User: How does this starting minibinder sit on its target, a PilZ domain-containing protein from Betaproteobacteria?

Target: MDRMTERRRDRRIPLGCKVGIRLEGQAAPVVGTCVELSVGGLTIHSSHVPRMDEVFEIAVLPPEPGGVYQPLHARVRVRRCDGLAQPGLYAMGVEIVEVIK

Starting design: QKKKEKKLIKKFLRKLRILYEIIDDPEASKEEIKKRLKELKKLFKIFKKIYGPNQNRANFYEYLYKKVVKKAKQQ

Predicted starting complex, target first:
């Protein structure tokens, strides 16, 4: 079996952006990490247990010195859900549905 | 209009991922990288024009664009 066909199917840009996840019925956002740009959108690690097609708002903070960039506010939809080896930590792939001013 | 914006975002993000990967590919030519960089730059300019002087919506995309451009220049 040729393993090279498996290794190139995911085109990814590694990131390290803090992300706030605004969930309905919660007073404070869940803080997580946007770890990459992948096929289907953003991959986010957090304590939130994701559900397929769940819709919510996020704020992504670029790690820029000097504070020049504003957070990106977006409404997103969950397209992929995974557990992580660390208990209580989950991965979700989200699609950007709308950019919020 | 939101549907057009969603398609443009997806196209921009896909081209970013492709270029980011190709920069490290030993079989990719410098000419191919330069061609894809030119295409990405054109698309990014369309993004900025759509959002106008208020750049808040483009802050994350500008970060991504600069990250990929920086990587391309370090090859």
């Amino acid at each position: 079996m040729d393993r090279m066909t498996e290794r190139r199917r995911d085109r990814r840009i590694p990131l390290g952006c803090k992300v706030g996840i605004r969930l309905e019925g919660q007073a404070a956002p869940v803080v997580g990490t946007c770890v990459e740009l992948s096929v289907g959108g953003l991959t986010i690690h957090s304590s939130h247990v994701p559900r397929m097609d769940e819709v919510f708002e996020i704020a992504v903070l670029p790690p820029e010195p000097g504070g020049v960039y504003q957070p990106l506010h977006a409404r997103v939809r969950v397209r992929r859900c995974d557990g992580l080896a660390q208990p209580g930590l989950y991965a979700m792939g989200v699609e950007i549905v709308e950019v919020i001013k | 209009q939101k549907k057009k914006e969603k398609k443009l975002i997806k196209k921009f993000l896909r081209k970013l991922r492709i270029l980011y990967e190709i920069i490290d590919d030993p079989e990719a030519s410098k000419e191919e990288i330069k061609k894809r960089l030119k295409e990405l730059k054109k698309l990014f300019k369309i993004f900025k024009k759509i959002y106008g002087p208020n750049q808040n919506r483009a802050n994350f995309y500008e970060y991504l664009y600069k990250k990929v451009v920086k990587k391309a220049k370090q090859q």

Expert: Helix 1 runs from the target's Glu95 and Glu98, which pair with binder lysines, past its Leu37 to its loop around Arg11. Helix 3 sets Phe60 among the target's Val60, Pro62 and Leu72. All structures and outcomes here are computed, and none is confirmed by experiment. Residues are the binder's unless marked as the target's, and each design builds on the template, the best so far.

User: What happens with isoleucine in place of Lys6 and serine in place of Asn59?

Expert: The pair is predicted to improve binding greatly and gives the new template. Lys6 pairs with target Glu95 but lies near the like-charged target Arg79, whereas isoleucine packs against target Val97 and Glu98. Ser59 hydrogen-bonds to the backbone of target Gln70, where asparagine only packs. Either substitution could be responsible.

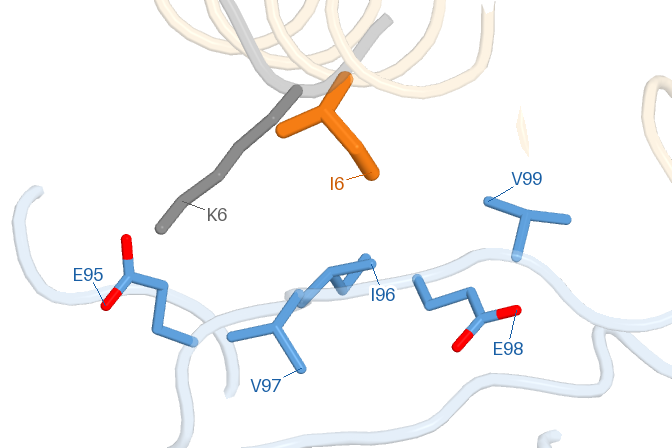
Isoleucine in place of Lys6 beside target Glu95 to Val99, with the old side chain gray, the new orange and target residues blue. Each close-up shows one of several predicted models, with close polar atoms joined by dashes; the discussion ignores those that don't recur across predictions.

User: And isoleucine in place of Lys2, with alanine in place of Leu16?

Expert: Predicted binding is essentially unchanged, so the template stays. Position 2 loses its salt bridge to target Glu98, which seems dispensable, and position 16 only grazes target Ile13 either way.

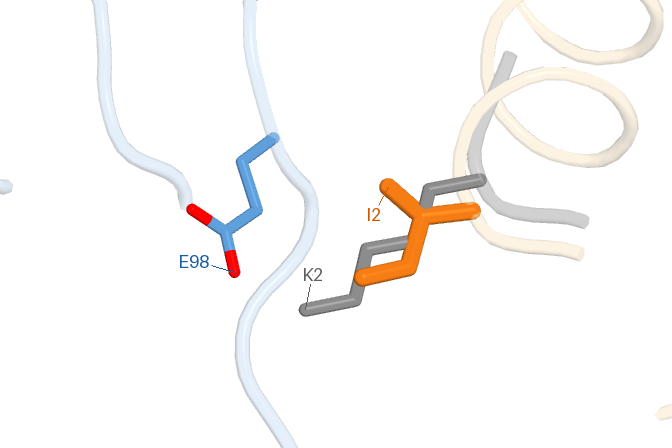
Isoleucine in place of Lys2, with target Glu98.

User: What about tyrosine in place of Glu21 and methionine in place of Tyr63?

Expert: This design is predicted to impair binding. Tyr21 trades a salt bridge with target Arg11 for backbone hydrogen bonds in the same loop. Met63 keeps the target's Pro62, Pro63 and Tyr69 but misses its Leu15 and Cys17.

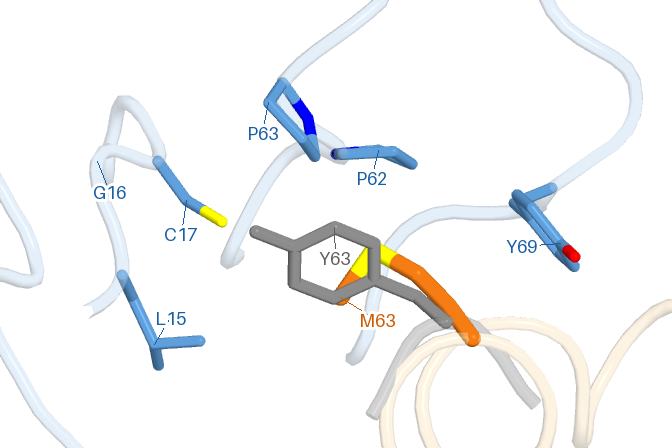
Methionine in place of Tyr63, with target Leu15, Cys17, Pro62, Pro63 and Tyr69.

User: Aspartate in place of Tyr63 and methionine in place of Leu64?

Expert: These are predicted to impair binding severely, and no reliable pose emerges. Both original residues rest on target Leu15. A charge may be unwelcome on that nonpolar surface, but there are no new contacts to judge by.

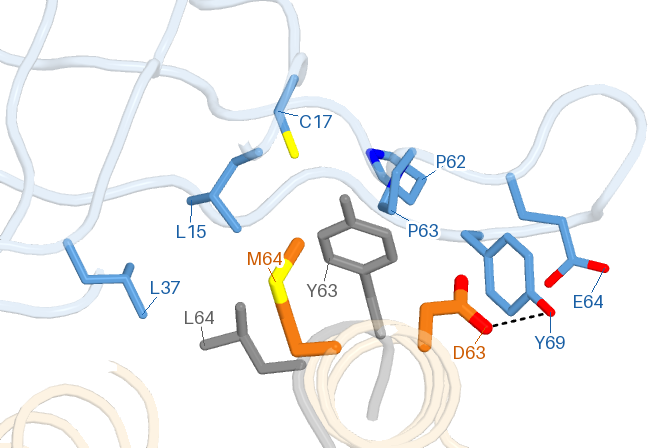
Aspartate in place of Tyr63 and methionine in place of Leu64, near target Leu15, Pro62 and Pro63.

User: Suppose helix 1 takes arginine in place of Lys2, serine in place of Ile6, lysine in place of Ile9 and glutamine in place of Arg17.

Expert: Together they are predicted to impair binding. Ser6 and Gln17 hydrogen-bond to the target's backbone, but position 6 stops packing on target Val97 and position 17 leaves target Leu37. Salt bridges to target Glu95 and Glu98 also go. The new polar contacts apparently fail to repay these losses.

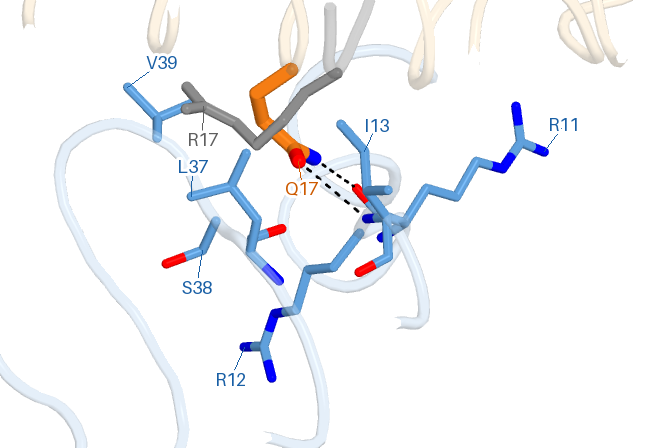
Glutamine in place of Arg17, with target Arg11 to Ile13 and Leu37 to Val39.

User: How about alanine in place of Phe60 and histidine in place of Tyr63?

Expert: Predicted binding is badly impaired, with no dependable pose. Alanine probably leaves a gap where Phe60 meets the target's Leu42, Val60, Pro62 and Leu72, though the histidine may share the blame.

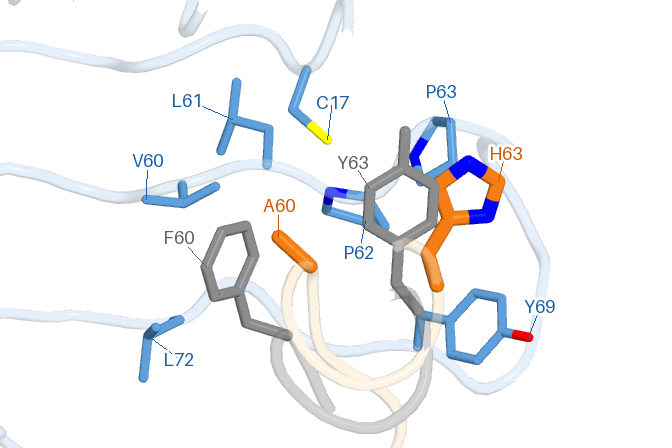
Alanine in place of Phe60 and histidine in place of Tyr63, with target Val60, Pro62, Tyr69 and Leu72.

User: Valine in place of Ile6, isoleucine in place of Glu21, tyrosine in place of Arg57 and glutamine in place of Tyr63?

Expert: The combination is predicted to impair binding sharply. Val6 no longer reaches target Glu98, Ile21 cannot form a salt bridge with target Arg11, and Gln63 misses target Leu15 and Cys17. Tyr57 gains packing on target Leu72, Val99 and Lys101, seemingly too little to compensate.

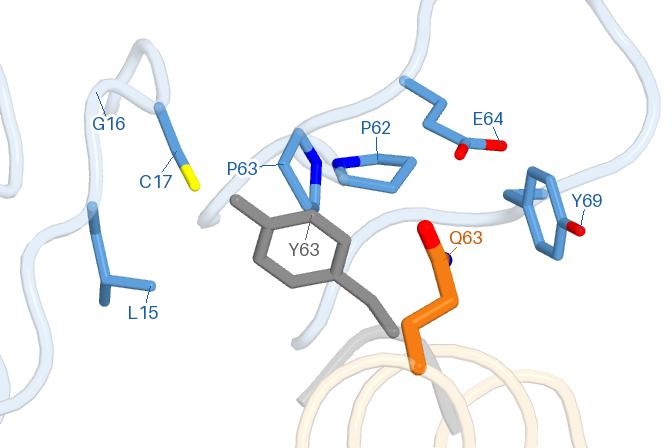
Glutamine in place of Tyr63, with target Leu15, Cys17, Pro62, Pro63 and Tyr69.

User: What does phenylalanine in place of Tyr61 do?

Expert: It is predicted to improve binding, and the template now carries it. Both rings pack on target Leu72, so the contacts do not explain the gain. Removing the hydroxyl may spare the cost of burying a polar group in nonpolar surroundings.

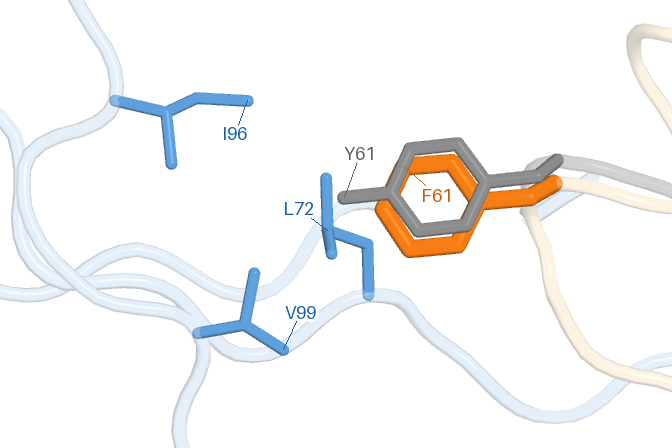
Phenylalanine in place of Tyr61, with target Leu72, Ile96 and Val99.

User: Now arginine in place of Lys10, aspartate in place of Glu21, isoleucine in place of Ala58 and isoleucine in place of Phe60?

Expert: This set is predicted to impair binding heavily. Arg10 keeps the salt bridge to target Glu95, but the shorter Asp21 loses the one to target Arg11. Position 58 gives up backbone hydrogen bonds with target Val68 and Gln70. Ile60 misses target Cys17 and Pro62, suggesting it fills the pocket less well than a ring.

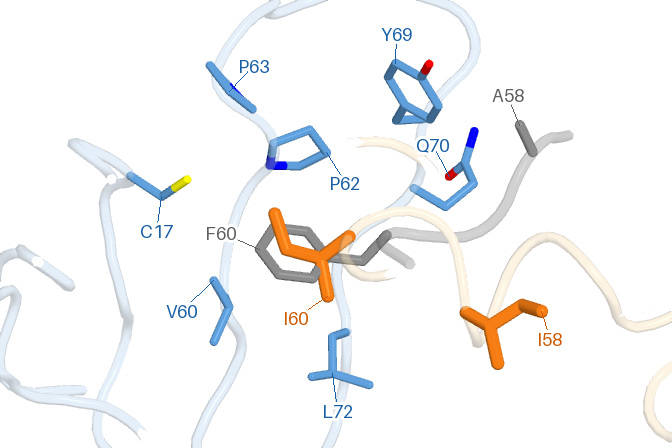
Isoleucine in place of both Ala58 and Phe60, with target Val60, Pro62, Gln70 and Leu72.

User: Phenylalanine in place of Arg17 and tyrosine in place of Lys67?

Expert: Binding is predicted to be greatly impaired. Phe17 keeps arginine's neighbors but lacks its hydrogen bond to target Ser38, and Leu13 slips off target Leu37, perhaps displaced by the rigid ring. Tyr67 abandons target Ile13 and Leu15.

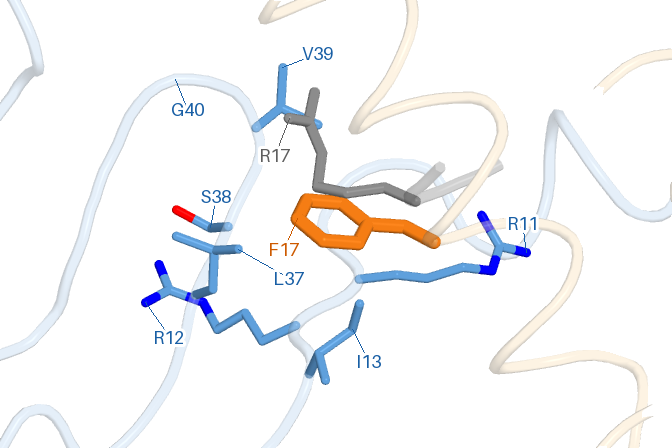
Phenylalanine in place of Arg17, with target Arg11 to Ile13 and Leu37 to Gly40.

User: And asparagine in place of Glu27?

Expert: Predicted binding stays about level, and the template is kept. Neither side chain at this loop position holds a lasting contact with the target.

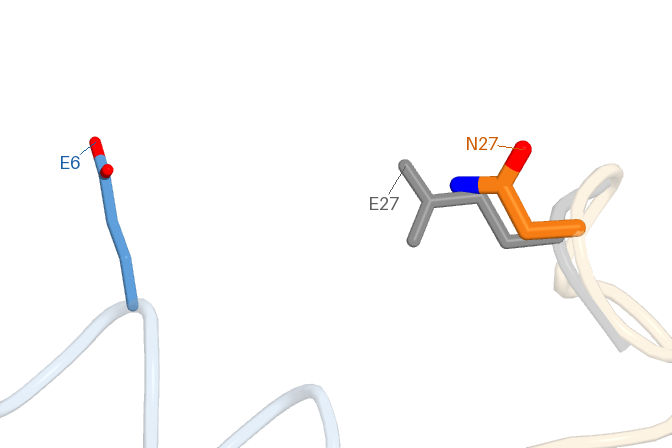
Asparagine in place of Glu27, with target Glu6.

User: What of tryptophan in place of both Ile6 and Glu21?

Expert: The substitutions are predicted to impair binding. Trp6 hydrogen-bonds to the backbone of target Ile96 but leaves target Glu98, and Trp21 touches target Arg11 without a salt bridge. The pose shifts, possibly to accommodate the bulk.

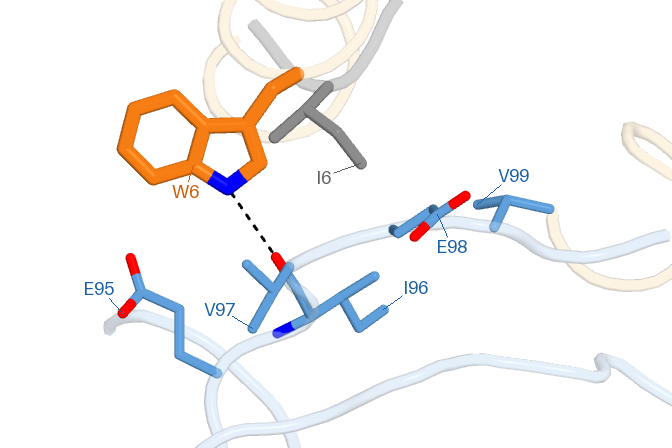
Tryptophan in place of Ile6, with target Glu95 to Val99.

User: Glutamine in place of Leu13, phenylalanine in place of Leu16, threonine in place of Ile18 and histidine in place of Glu62?

Expert: The design is predicted to impair binding markedly. Gln13 puts a polar amide against target Leu37, probably a poor match, and Phe16 moves onto that same leucine. Thr18 loses target Arg11, while His62 still rests on target Tyr69.

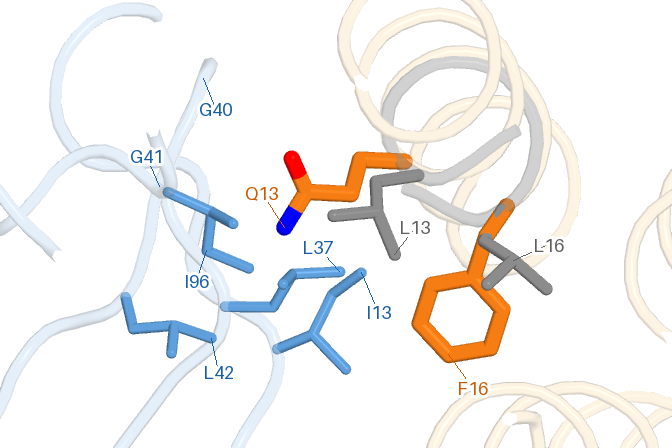
Glutamine in place of Leu13 and phenylalanine in place of Leu16, with target Ile13, Leu37 and Leu42.

User: Threonine in place of Leu13, valine in place of Glu27, arginine in place of Tyr51 and isoleucine in place of Phe60?

Expert: Predicted binding is severely impaired, and the placement becomes uncertain. Positions 27 and 51 have little or no contact in the template, so the likelier causes are smaller side chains at 13 and 60, facing target Leu37 and Leu72 respectively.

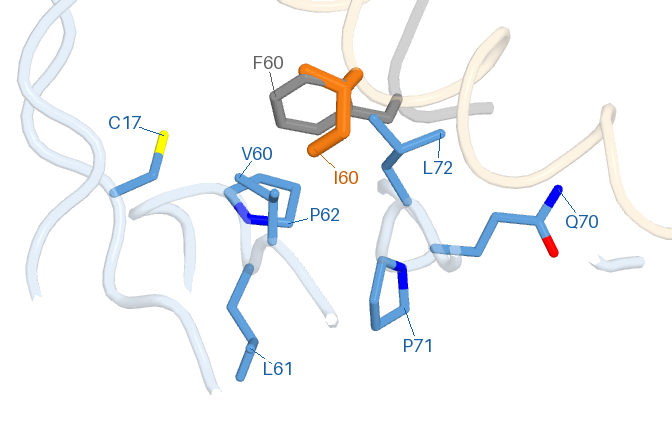
Isoleucine in place of Phe60, overlaid on the template's pose, with target Cys17, Val60, Pro62 and Leu72.

User: How do glutamine in place of Arg17 and phenylalanine in place of Leu64 fare?

Expert: They are predicted to impair binding by a wide margin. Gln17 hydrogen-bonds to the backbone of target Ile13 but withdraws from target Leu37, Ser38 and Val39. Phe64 stays on target Leu15, so lost packing at 17 is the more visible suspect.

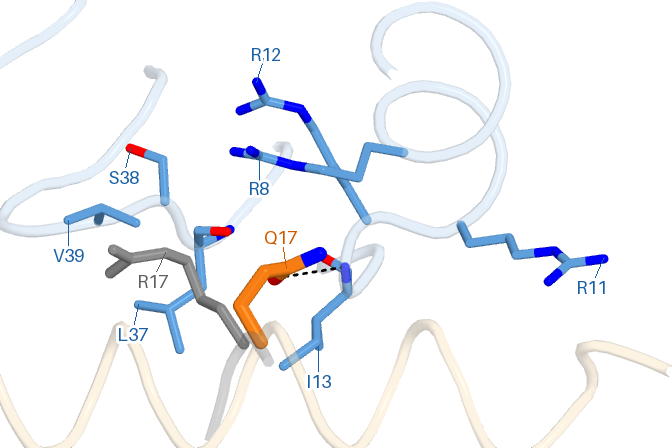
Glutamine in place of Arg17, with target Arg8, Arg11 to Ile13 and Leu37 to Val39.

User: Leucine in place of Ile9, valine in place of Arg17, alanine in place of Tyr63 and aspartate in place of Lys66?

Expert: This combination is predicted to improve binding and becomes the template. Leu9 packs on target Ile96 instead of Val99. Val17 keeps arginine's packing partners and adds target Arg12, so a compact, uncharged side chain may suit this arginine-rich loop. Ala63 gives up target Pro62 and Pro63, while Asp66 gains a hydrogen bond to target Tyr69. Glu21 now bonds to target Arg12's backbone. No single substitution can take the credit.

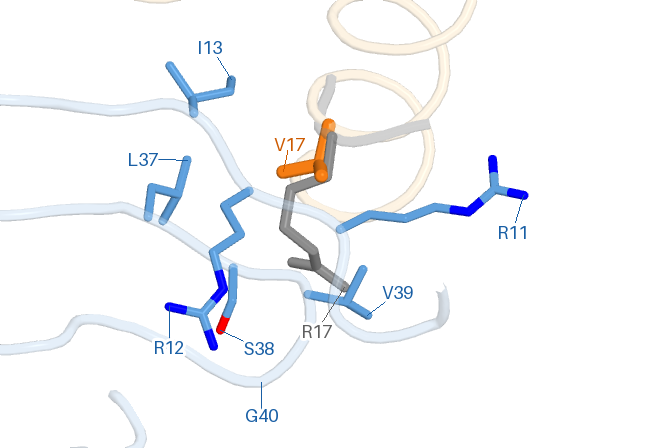
Valine in place of Arg17, with target Arg11 to Ile13 and Leu37 to Gly40.

User: Phenylalanine in place of both Arg14 and Leu16, valine in place of Tyr20 and leucine in place of Ser59?

Expert: These are predicted to impair binding greatly. Phe14 stays on target Val39 and Phe16 reaches target Leu37, but Val20 loses target Pro14. Leu59 drops the hydrogen bond to target Gln70, and Glu21 and Arg57 lose theirs to the target's backbone, which may outweigh the added packing.

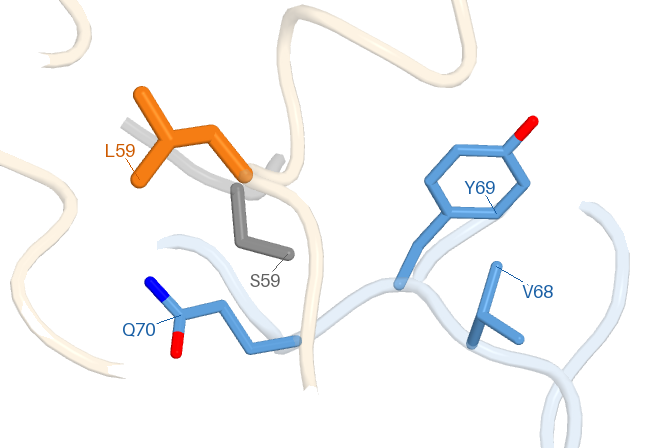
Leucine in place of Ser59, with target Val68, Tyr69 and Gln70.

User: What about leucine in place of Ile6 and glutamine in place of Arg57?

Expert: The pair is predicted to impair binding. Leu6 keeps target Ile96 and Val97. Arg57 hydrogen-bonds to the backbone of target Val99 and lies along target Ile100 and Lys101, whereas the shorter glutamine settles on target Gln70, and Ser59 loses its hydrogen bond there.

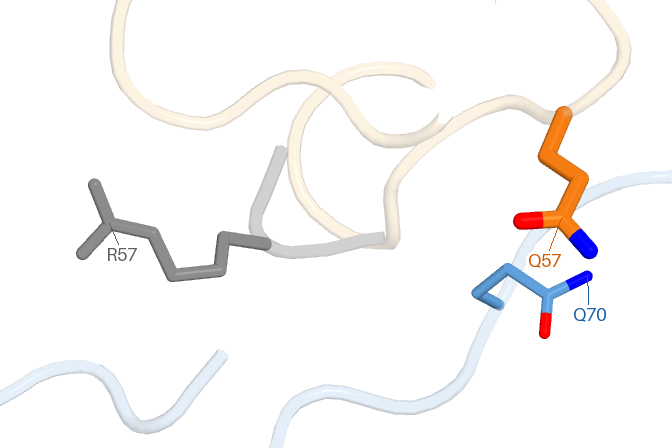
Glutamine in place of Arg57 beside target Gln70, with the old binder overlaid on the new pose.

User: And alanine in place of Glu21 with glutamine in place of Arg57?

Expert: Predicted binding is impaired here too. Ala21 still touches target Arg11 but loses the hydrogen bond to target Arg12, and Gln57 again leaves target Val99 for Gln70. The repeat points toward position 57 without isolating it.

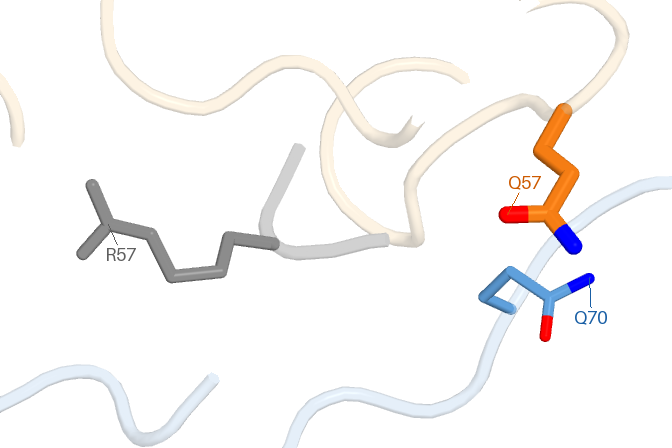
Glutamine in place of Arg57 near target Gln70, with the old binder superimposed on the new pose.

User: Which design is best overall, and what does this target want?

Expert: The standing template, which carries Ile6, Leu9, Val17, Ser59, Phe61, Ala63 and Asp66. It is predicted to improve binding greatly over the start, with a confidently modelled interface.

Final design: QKKKEIKLLKKFLRKLVILYEIIDDPEASKEEIKKRLKELKKLFKIFKKIYGPNQNRASFFEALYDKVVKKAKQQ

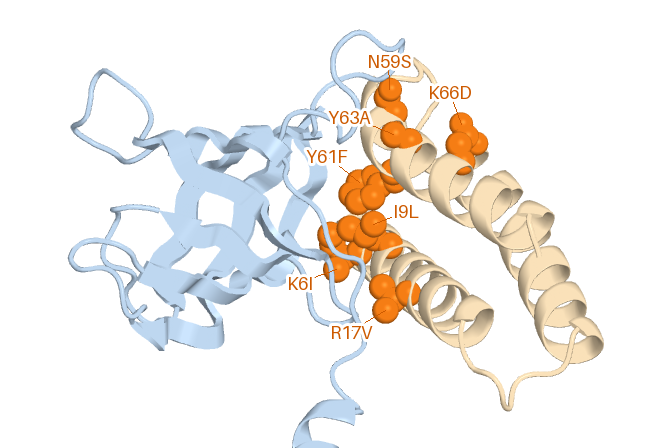
The whole final complex, with the target pale blue, the binder pale orange and side chains that differ from the start as orange spheres.

On helix 1, the predictions favor moderately sized nonpolar side chains: Ile6 and Leu9 on the target's Ile96 strand, Leu13 on target Leu37, and Val17 between that leucine and the target's Arg11 loop. Every design replacing Glu21, which also meets that loop, fares worse.

On helix 3, they favor Phe60 in the pocket of target Val60, Pro62 and Leu72, with Phe61 beside it, the only gain traced to a single substitution. The long Arg57 and small Ser59 hydrogen-bond to the target's backbone, while Ala63 and Asp66 meet target Tyr69.

They disfavor shrinking Phe60 or Arg57, polar residues at 13, glutamine at 17, and bulky rings at 6, 16 or 17. Most of this comes from combined substitutions, so each preference remains an inference.